Interviewer: The target is a lipocalin family protein from Chryseobacterium: MIVGKWQPVSSTAEGVEANGKRTVNHSTLSRNDVMQFNADGSIIDSGQIYFSYSIDPDDKTLSLFGNTNDERKFEIVQLDKTTMKIVSRDNDQYHGEPFRITWTIVFKRK

The starting minibinder is: MKFTIEELKEALKDEELLKQLGLNKDTFDEVVRGPDEPIEPQFMVFFKDGSREIIPFPRSIIDEFIEKNK

Structure prediction before any mutation:
């Protein structure tokens, strides 16, 4: 299902702090932004950051791999013939106070 | 991205890099890298006055600075 060309149509980053404060940013997207997933597990992306991917056998996790062997994991929230929605979550702290950053990307099949 | 968050934090001690990114050492406190790619990396930035922003940093500016100073 994931094999093919996908164009990002929204990208949203949200930070939520322990006190409930929310910080949100919506990325500026270009119509030339594309991510192509090949059947052999390779990626061609317009940013040239990721070169391969894998999907967890449970079908809920997409892993992207770059040059430095860094793995970036996303939850697959929606994947059908036309739409892919993925979410990445990071937990961190600032002066000992926890916060979470969530990045949500929606793609449409080209 | 060709740098770690630790490398970015070290690089942002440089006042000229901060200015190139539209930041000021007197107000900037800390950065935490959010998820990134294929789209511009977005970073949660904390300021000393208690304000926060999520800011896309130009990848090329940071990569270039880190490469020249390794």
């Amino acid at each position: 299902m994931i094999v093919g060309k996908w164009q990002p149509v929204s990208s949203t980053a949200e930070g939520v702090e322990a006190n409930g404060k929310r910080t949100v940013n919506h990325s500026t997207l270009s119509r030339n932004d594309v991510m192509q997933f090949n059947a052999d597990g390779s990626i061609i992306d317009s940013g040239q950051i990721y070169f391969s991917y894998s999907i967890d056998p449970d079908d809920k996790t997409l892993s992207l791999f770059g040059n430095t062997n860094d793995e970036r994991k996303f939850e697959i929230v929606q994947l059908d013939k036309t739409t892919m929605k993925i979410v990445s979550r990071d937990n961190d702290q600032y002066h000992g106070e926890p916060f979470r950053i969530t990045w949500t990307i929606v793609f449409k099949r080209k | 991205m060709k740098f770690t968050i630790e490398e970015l934090k070290e690089a942002l001690k440089d006042e000229e890099l901060l200015k190139q990114l539209g930041l000021n050492k007197d107000t900037f406190d800390e950065v935490v890298r959010g998820p990134d790619e294929p789209i511009e990396p977005q970073f949660m930035v904390f300021f000393k006055d208690g304000s926060r922003e999520i800011i896309p940093f130009p990848r090329s500016i940071i990569d270039e600075f880190i490469e020249k100073n390794k």

Designer: All structures and binding outcomes here are computed predictions, not measurements.

Interviewer: D29N, Q42I and I54L, one on each binder strand: keep or toss?

Designer: Toss; predicted binding worsens. In the parent, D29 hydrogen-bonds to target Y94 and H95, Q42 to target N25 and S27, and I54 rests on the target's sheet. The new design cannot be placed reliably, so lost polar contacts are only a possible cause.

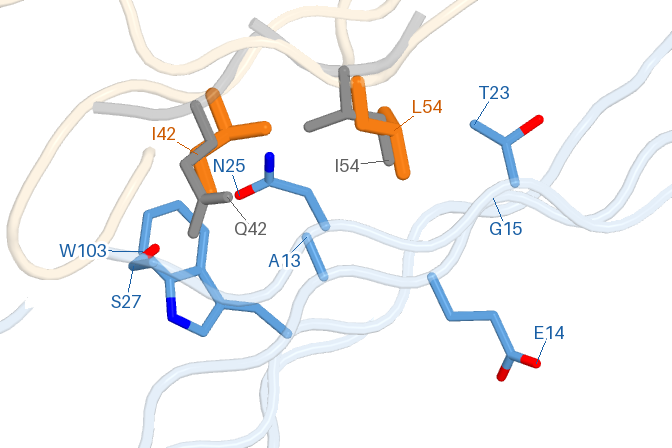
I54L and Q42I near target A13, N25 and S27, with old side chains gray, new ones orange and target residues blue. In every panel, a dashed line is a polar contact in that particular model; some don't hold up in repeat predictions, and the text doesn't count them.

Interviewer: Do D29E, I54Y and the loop mutation D36I sacrifice binding strength?

Designer: Yes, predicted strength falls. They lengthen the acid that bonds to target Y94 and H95, put a ring on strand 3, and remove a charge near target R72. No dependable pose shows which matters.

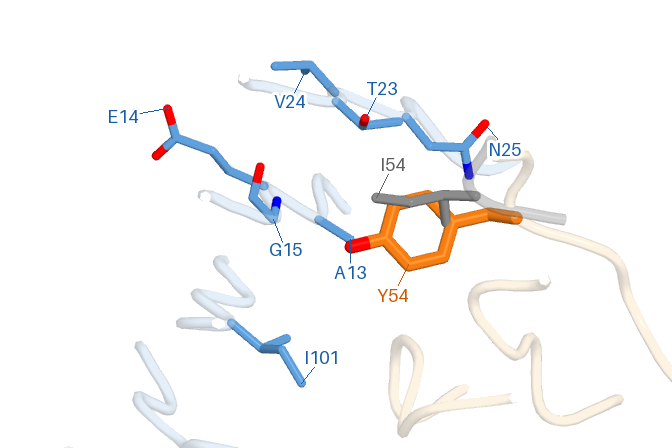
I54Y near target A13, T23 and N25.

Interviewer: Can E30Y on strand 1, with I54F, be regarded as beneficial?

Designer: Yes, the predicted benefit is large, and this becomes the parent. Y30 keeps the glutamate's contact with target Y94 and adds hydrogen bonds to target D92 and the Q93 backbone. F54 covers the isoleucine's patch and also reaches target V24. Broad rings may fill these surfaces better, though neither mutation is tested alone.

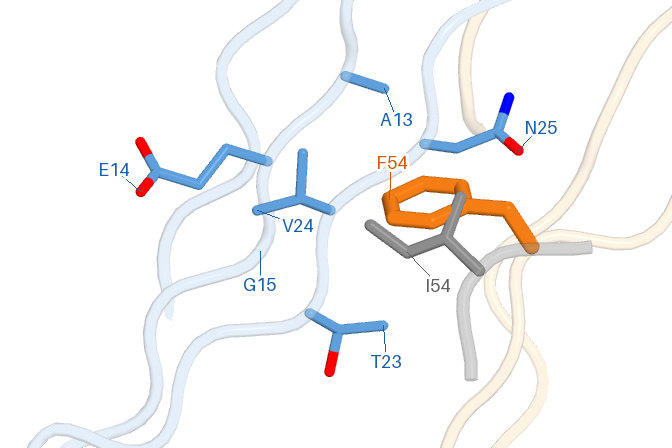
I54F near target A13, T23, V24 and N25.

Interviewer: Would D36N and E37R in the loop, with R52E on strand 3, tighten or loosen the grip?

Designer: Loosen it greatly, in the prediction. The parent's D36 and R52 form salt bridges with target R72 and E17, while its E37 lies against target W103. No reliable pose emerges, but disrupting those charge pairs is a plausible cause.

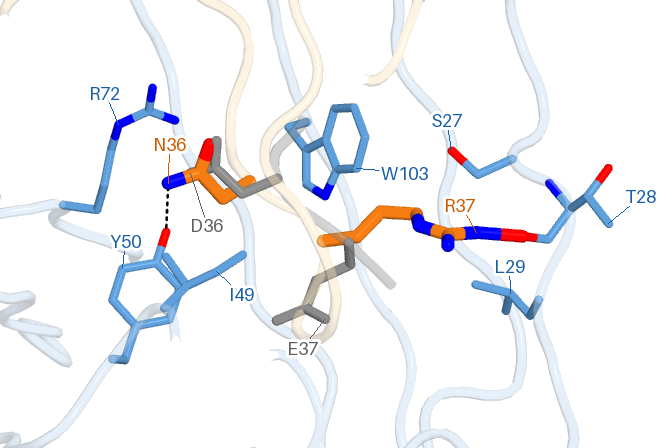
E37R and D36N near target Y50, R72 and W103.

Interviewer: E37D and Q42H: keep or toss?

Designer: Keep; predicted binding improves, making this the parent. The shorter D37 leaves target W103 and no longer sits near target D45, perhaps easing repulsion. H42 gives up the hydrogen bond to target N25. The contacts do not clearly explain the gain.

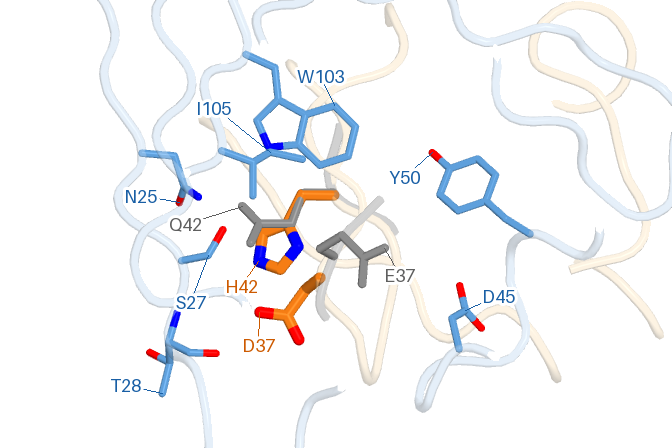
E37D and Q42H near target N25, D45 and W103.

Interviewer: Do P35I and D36I in the loop, with F46L on strand 2, sacrifice strength?

Designer: Yes, the expected loss is large. Binder positions 35 and 46 keep their partners, but I36 loses aspartate's hydrogen bond to target Y50 and salt bridge to target R72. That makes D36I the likeliest cause.

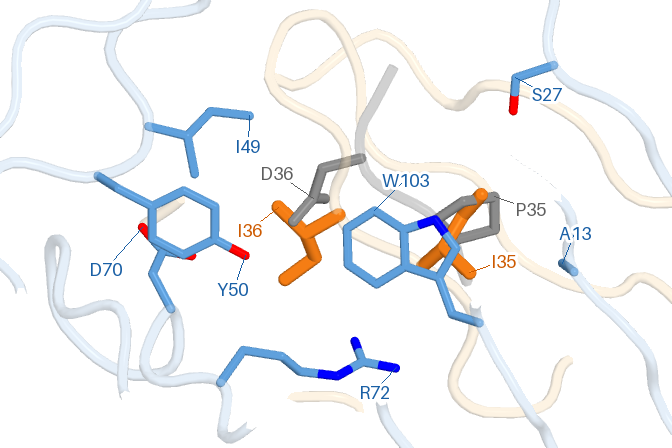
D36I and P35I near target A13, Y50, R72 and W103.

Interviewer: Are F3H near the N-terminus, M44L on strand 2 and R52A beneficial?

Designer: No, they are predicted to be very detrimental. A52 loses the salt bridge to target E17 and packing against target Y94. L44 trades target G15 and I101 for F99. Binder F3 only grazes the target to begin with, so the strand mutations probably matter more.

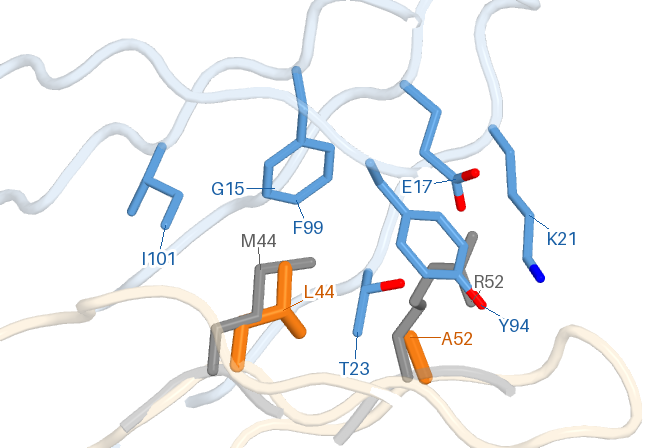
M44L and R52A near target E17, T23, Y94 and F99.

Interviewer: Would F46V, with I5V and R59H in the helices, tighten or loosen the grip?

Designer: Loosen it sharply, by prediction, leaving no trustworthy pose. The parent's F46 lies against target Y94 and F99, R59 bonds to the target's G47 backbone, and I5 is peripheral. Valine may be too small for that aromatic patch.

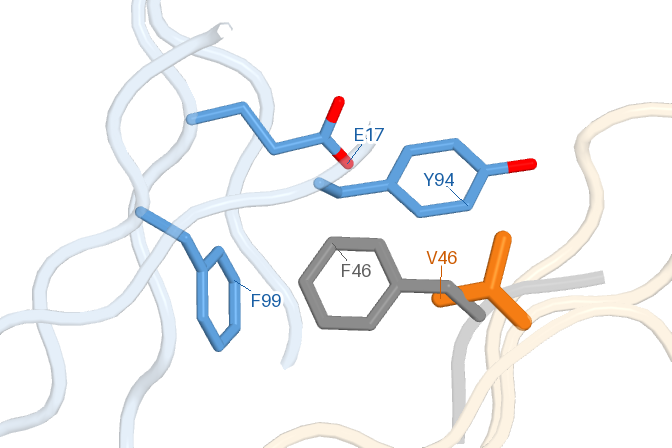
F46V near target E17, Y94 and F99.

Interviewer: R33F in the loop and E53D on strand 3: keep or toss?

Designer: Toss; modelled binding is far worse. Binder R33 packs against target R72 despite their like charges, whereas F33 only brushes target W103. Binder G34 and D36 also lose hydrogen bonds to target R72 and Y50, suggesting a disturbed loop. Position 53 stays marginal.

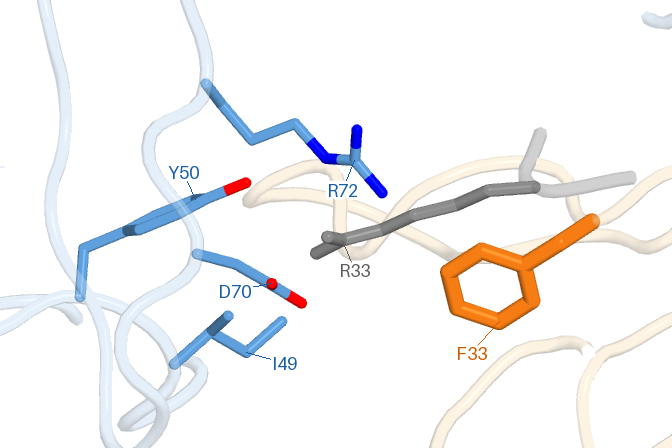
R33F near target Y50, D70 and R72.

Interviewer: Do Y30E and D36Y sacrifice strength?

Designer: Yes, a great deal of predicted strength. E30 still meets target Y94. Y36 lies against target R72 and W103 but lacks the salt bridge and the bond to target Y50. Bulk seems a poor substitute for that acid, though Y30E may contribute.

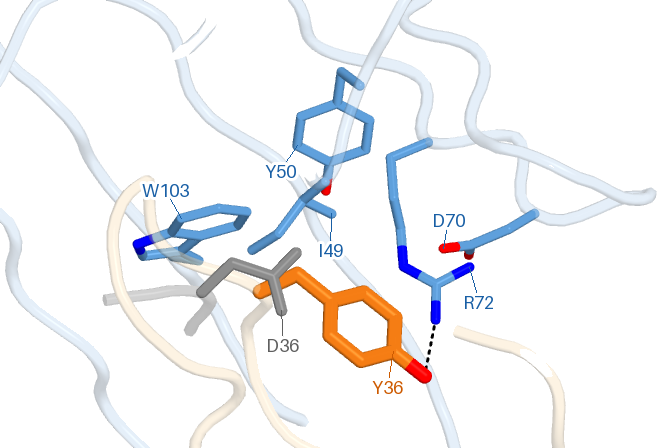
D36Y near target Y50, R72 and W103.

Interviewer: Can Y30F and the loop mutation G34D be regarded as beneficial?

Designer: No, they are strongly detrimental in the prediction. F30 retains contact with target Y94, but D34 loses glycine's backbone hydrogen bond to target R72, and neighboring loop contacts slip. Glycine may permit a backbone shape that aspartate resists.

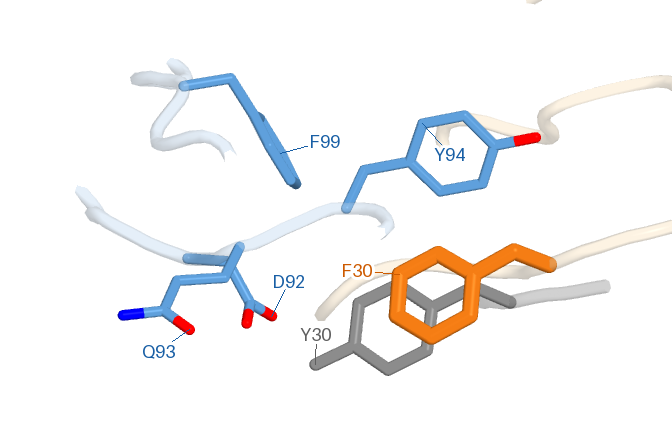
Y30F near target D92, Q93 and Y94.

Interviewer: Would D37Y, F46V and F54Y tighten or loosen the grip?

Designer: Loosen it greatly, as computed. They enlarge a loop residue with little contact, remove the ring against target Y94 and F99, and add a hydroxyl over the target's sheet. With the pose uncertain, their effects cannot be separated.

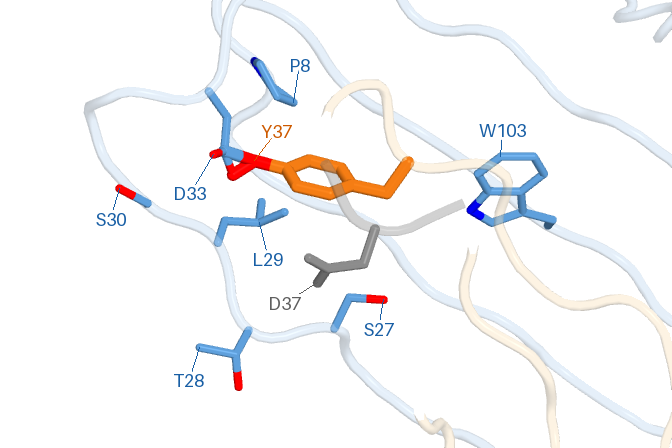
D37Y near target S27, L29 and W103.

Interviewer: V32A on strand 1, with D37I and P38E in the loop: keep or toss?

Designer: Keep; predicted binding improves, and this is the new parent. Where D37 hardly engages, I37 reaches target P8, W103, I105 and F107, a nonpolar patch that plausibly explains the gain. E38 exchanges proline's contacts with target L29, D33 and G47 for a hydrogen bond to the target's T28 backbone. A32 keeps target F99 but loses I101.

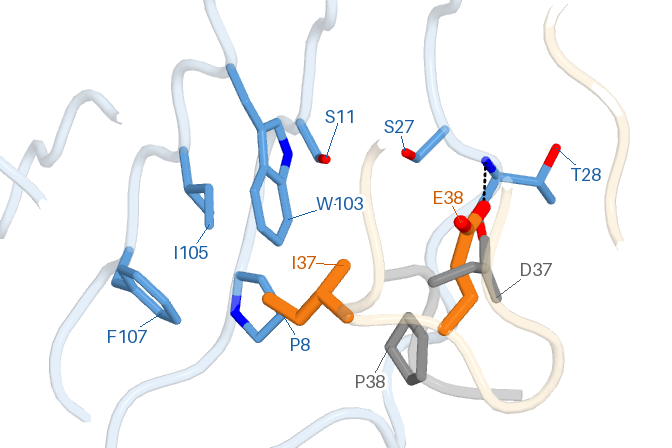
D37I and P38E near target T28, W103, I105 and F107.

Interviewer: Do I37E and F54Y sacrifice strength?

Designer: Yes, predicted strength drops. E37 leaves the nonpolar patch and hydrogen-bonds to target S27. Y54 adds bonds to the target backbone at G15 and T23 but loses target I101. The new hydrogen bonds apparently do not repay the lost packing.

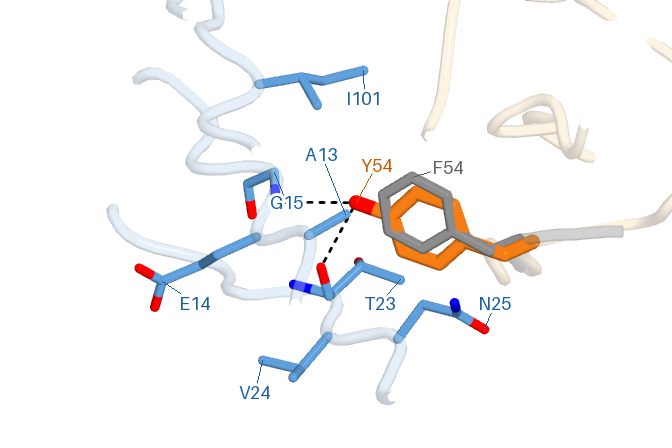
F54Y near target G15, T23 and I101.

Interviewer: Are E38A and F46L beneficial?

Designer: No, they are predicted to be detrimental. A38 loses the bond to target T28, and its backbone bonds to target D45 and S46 instead, suggesting a shifted loop. L46 still meets target Y94 and F99. The contacts give no clear cause.

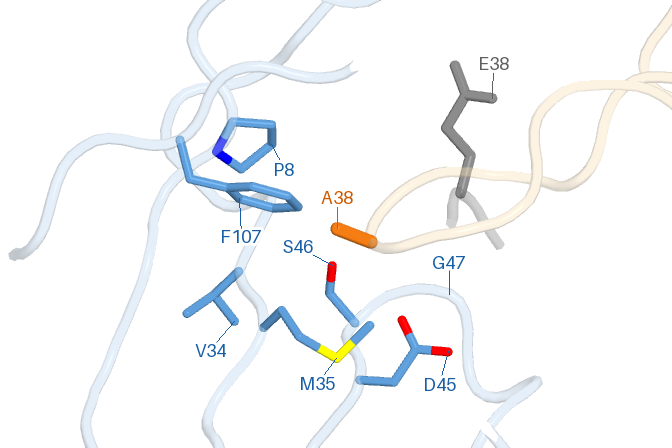
E38A near target P8, D45 and S46, with the old binder laid onto the new pose.

Interviewer: Would I37M, E38Q and E53L tighten or loosen the grip?

Designer: Tighten it, by prediction, so this becomes the parent. M37 keeps target W103, I105 and F107, exchanging target P8 for M35. Q38 retains the bond to target T28 and adds one to target D33, an acid that should suit an amide better than another acid. L53 remains at the fringe, so the loop mutations seem likelier contributors.

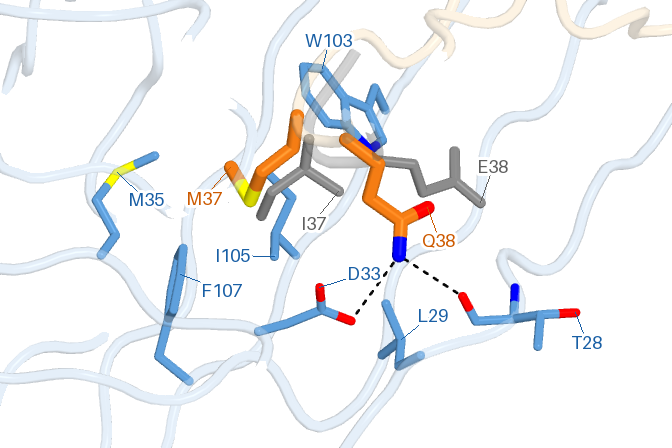
I37M and E38Q near target T28, D33, M35 and W103.

Interviewer: Do Y30L, D36E and the loop mutation I39V sacrifice strength?

Designer: Yes, modelled binding weakens. L30 loses tyrosine's hydrogen bonds to target D92 and Q93. E36 preserves the salt bridge to target R72 but no longer packs against target Y50, and V39 draws back from target G47. Any of these could contribute.

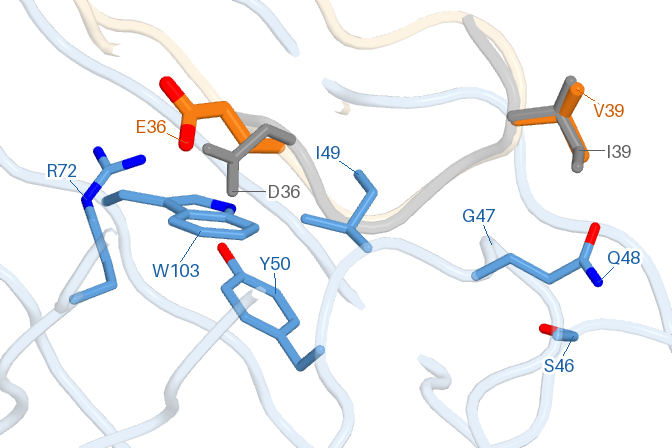
D36E and I39V near target G47, Y50 and R72.

Interviewer: Can L53F and R59K be regarded as beneficial?

Designer: No, they are predicted to be about neutral, and the parent stays. Position 53 still only skims target T23. K59 loses arginine's hydrogen bonds to the target backbone at G47 and Q48, suggesting those add little.

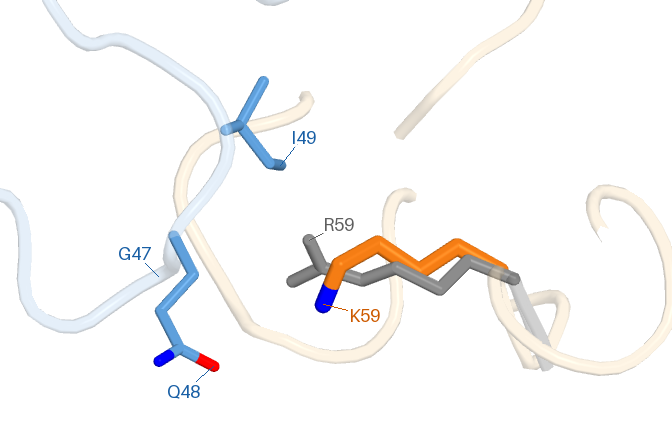
R59K near target G47, Q48 and I49.

Interviewer: Would P35Y and D36W tighten or loosen the grip?

Designer: Loosen it greatly, in the prediction. Y35 keeps target W103 but loses A13. W36 rests on target I49, giving up aspartate's bonds to target Y50 and R72. Large rings seem ill suited to this stretch of loop.

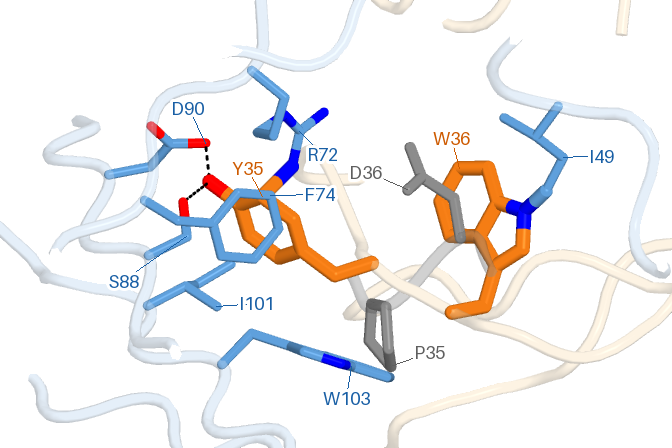
P35Y and D36W near target I49, R72 and W103.

Interviewer: Which design comes out best?

Designer: The one carrying E30Y, V32A, E37M, P38Q, Q42H, E53L and I54F relative to the start. It has a confidently modelled interface and is predicted to bind far better than the starting design: MKFTIEELKEALKDEELLKQLGLNKDTFDYVARGPDMQIEPHFMVFFKDGSRLFIPFPRSIIDEFIEKNK

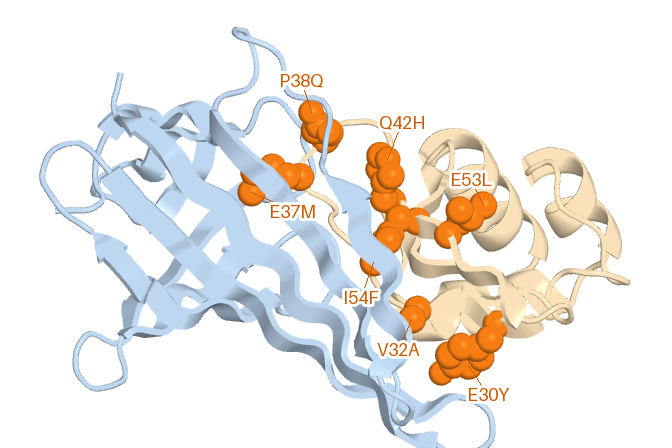
The final complex, with the target pale blue, the binder pale orange and mutated side chains as orange spheres.

Interviewer: What does this target want from a binder?

Designer: The predictions favor aromatic side chains on the binder's strands: tyrosine at 30 for target D92, Q93 and Y94, phenylalanine at 46 for target Y94 and F99, and phenylalanine at 54 over target A13 and T23 to N25. Alongside them, binder D29 bonds to target Y94 and H95, and binder R52 pairs with target E17.

In the binder's loop, they favor keeping R33, G34, P35 and especially D36, the acid facing target Y50 and R72. Position 37 does best with isoleucine or methionine against target W103, I105 and F107, and 38 with a hydrogen-bonding side chain such as glutamine.

They disfavor bulky or uncharged replacements at 36, a charge at 37, a smaller residue at 46 and losing the arginine at 52. Because the mutations come in groups, each preference remains an inference.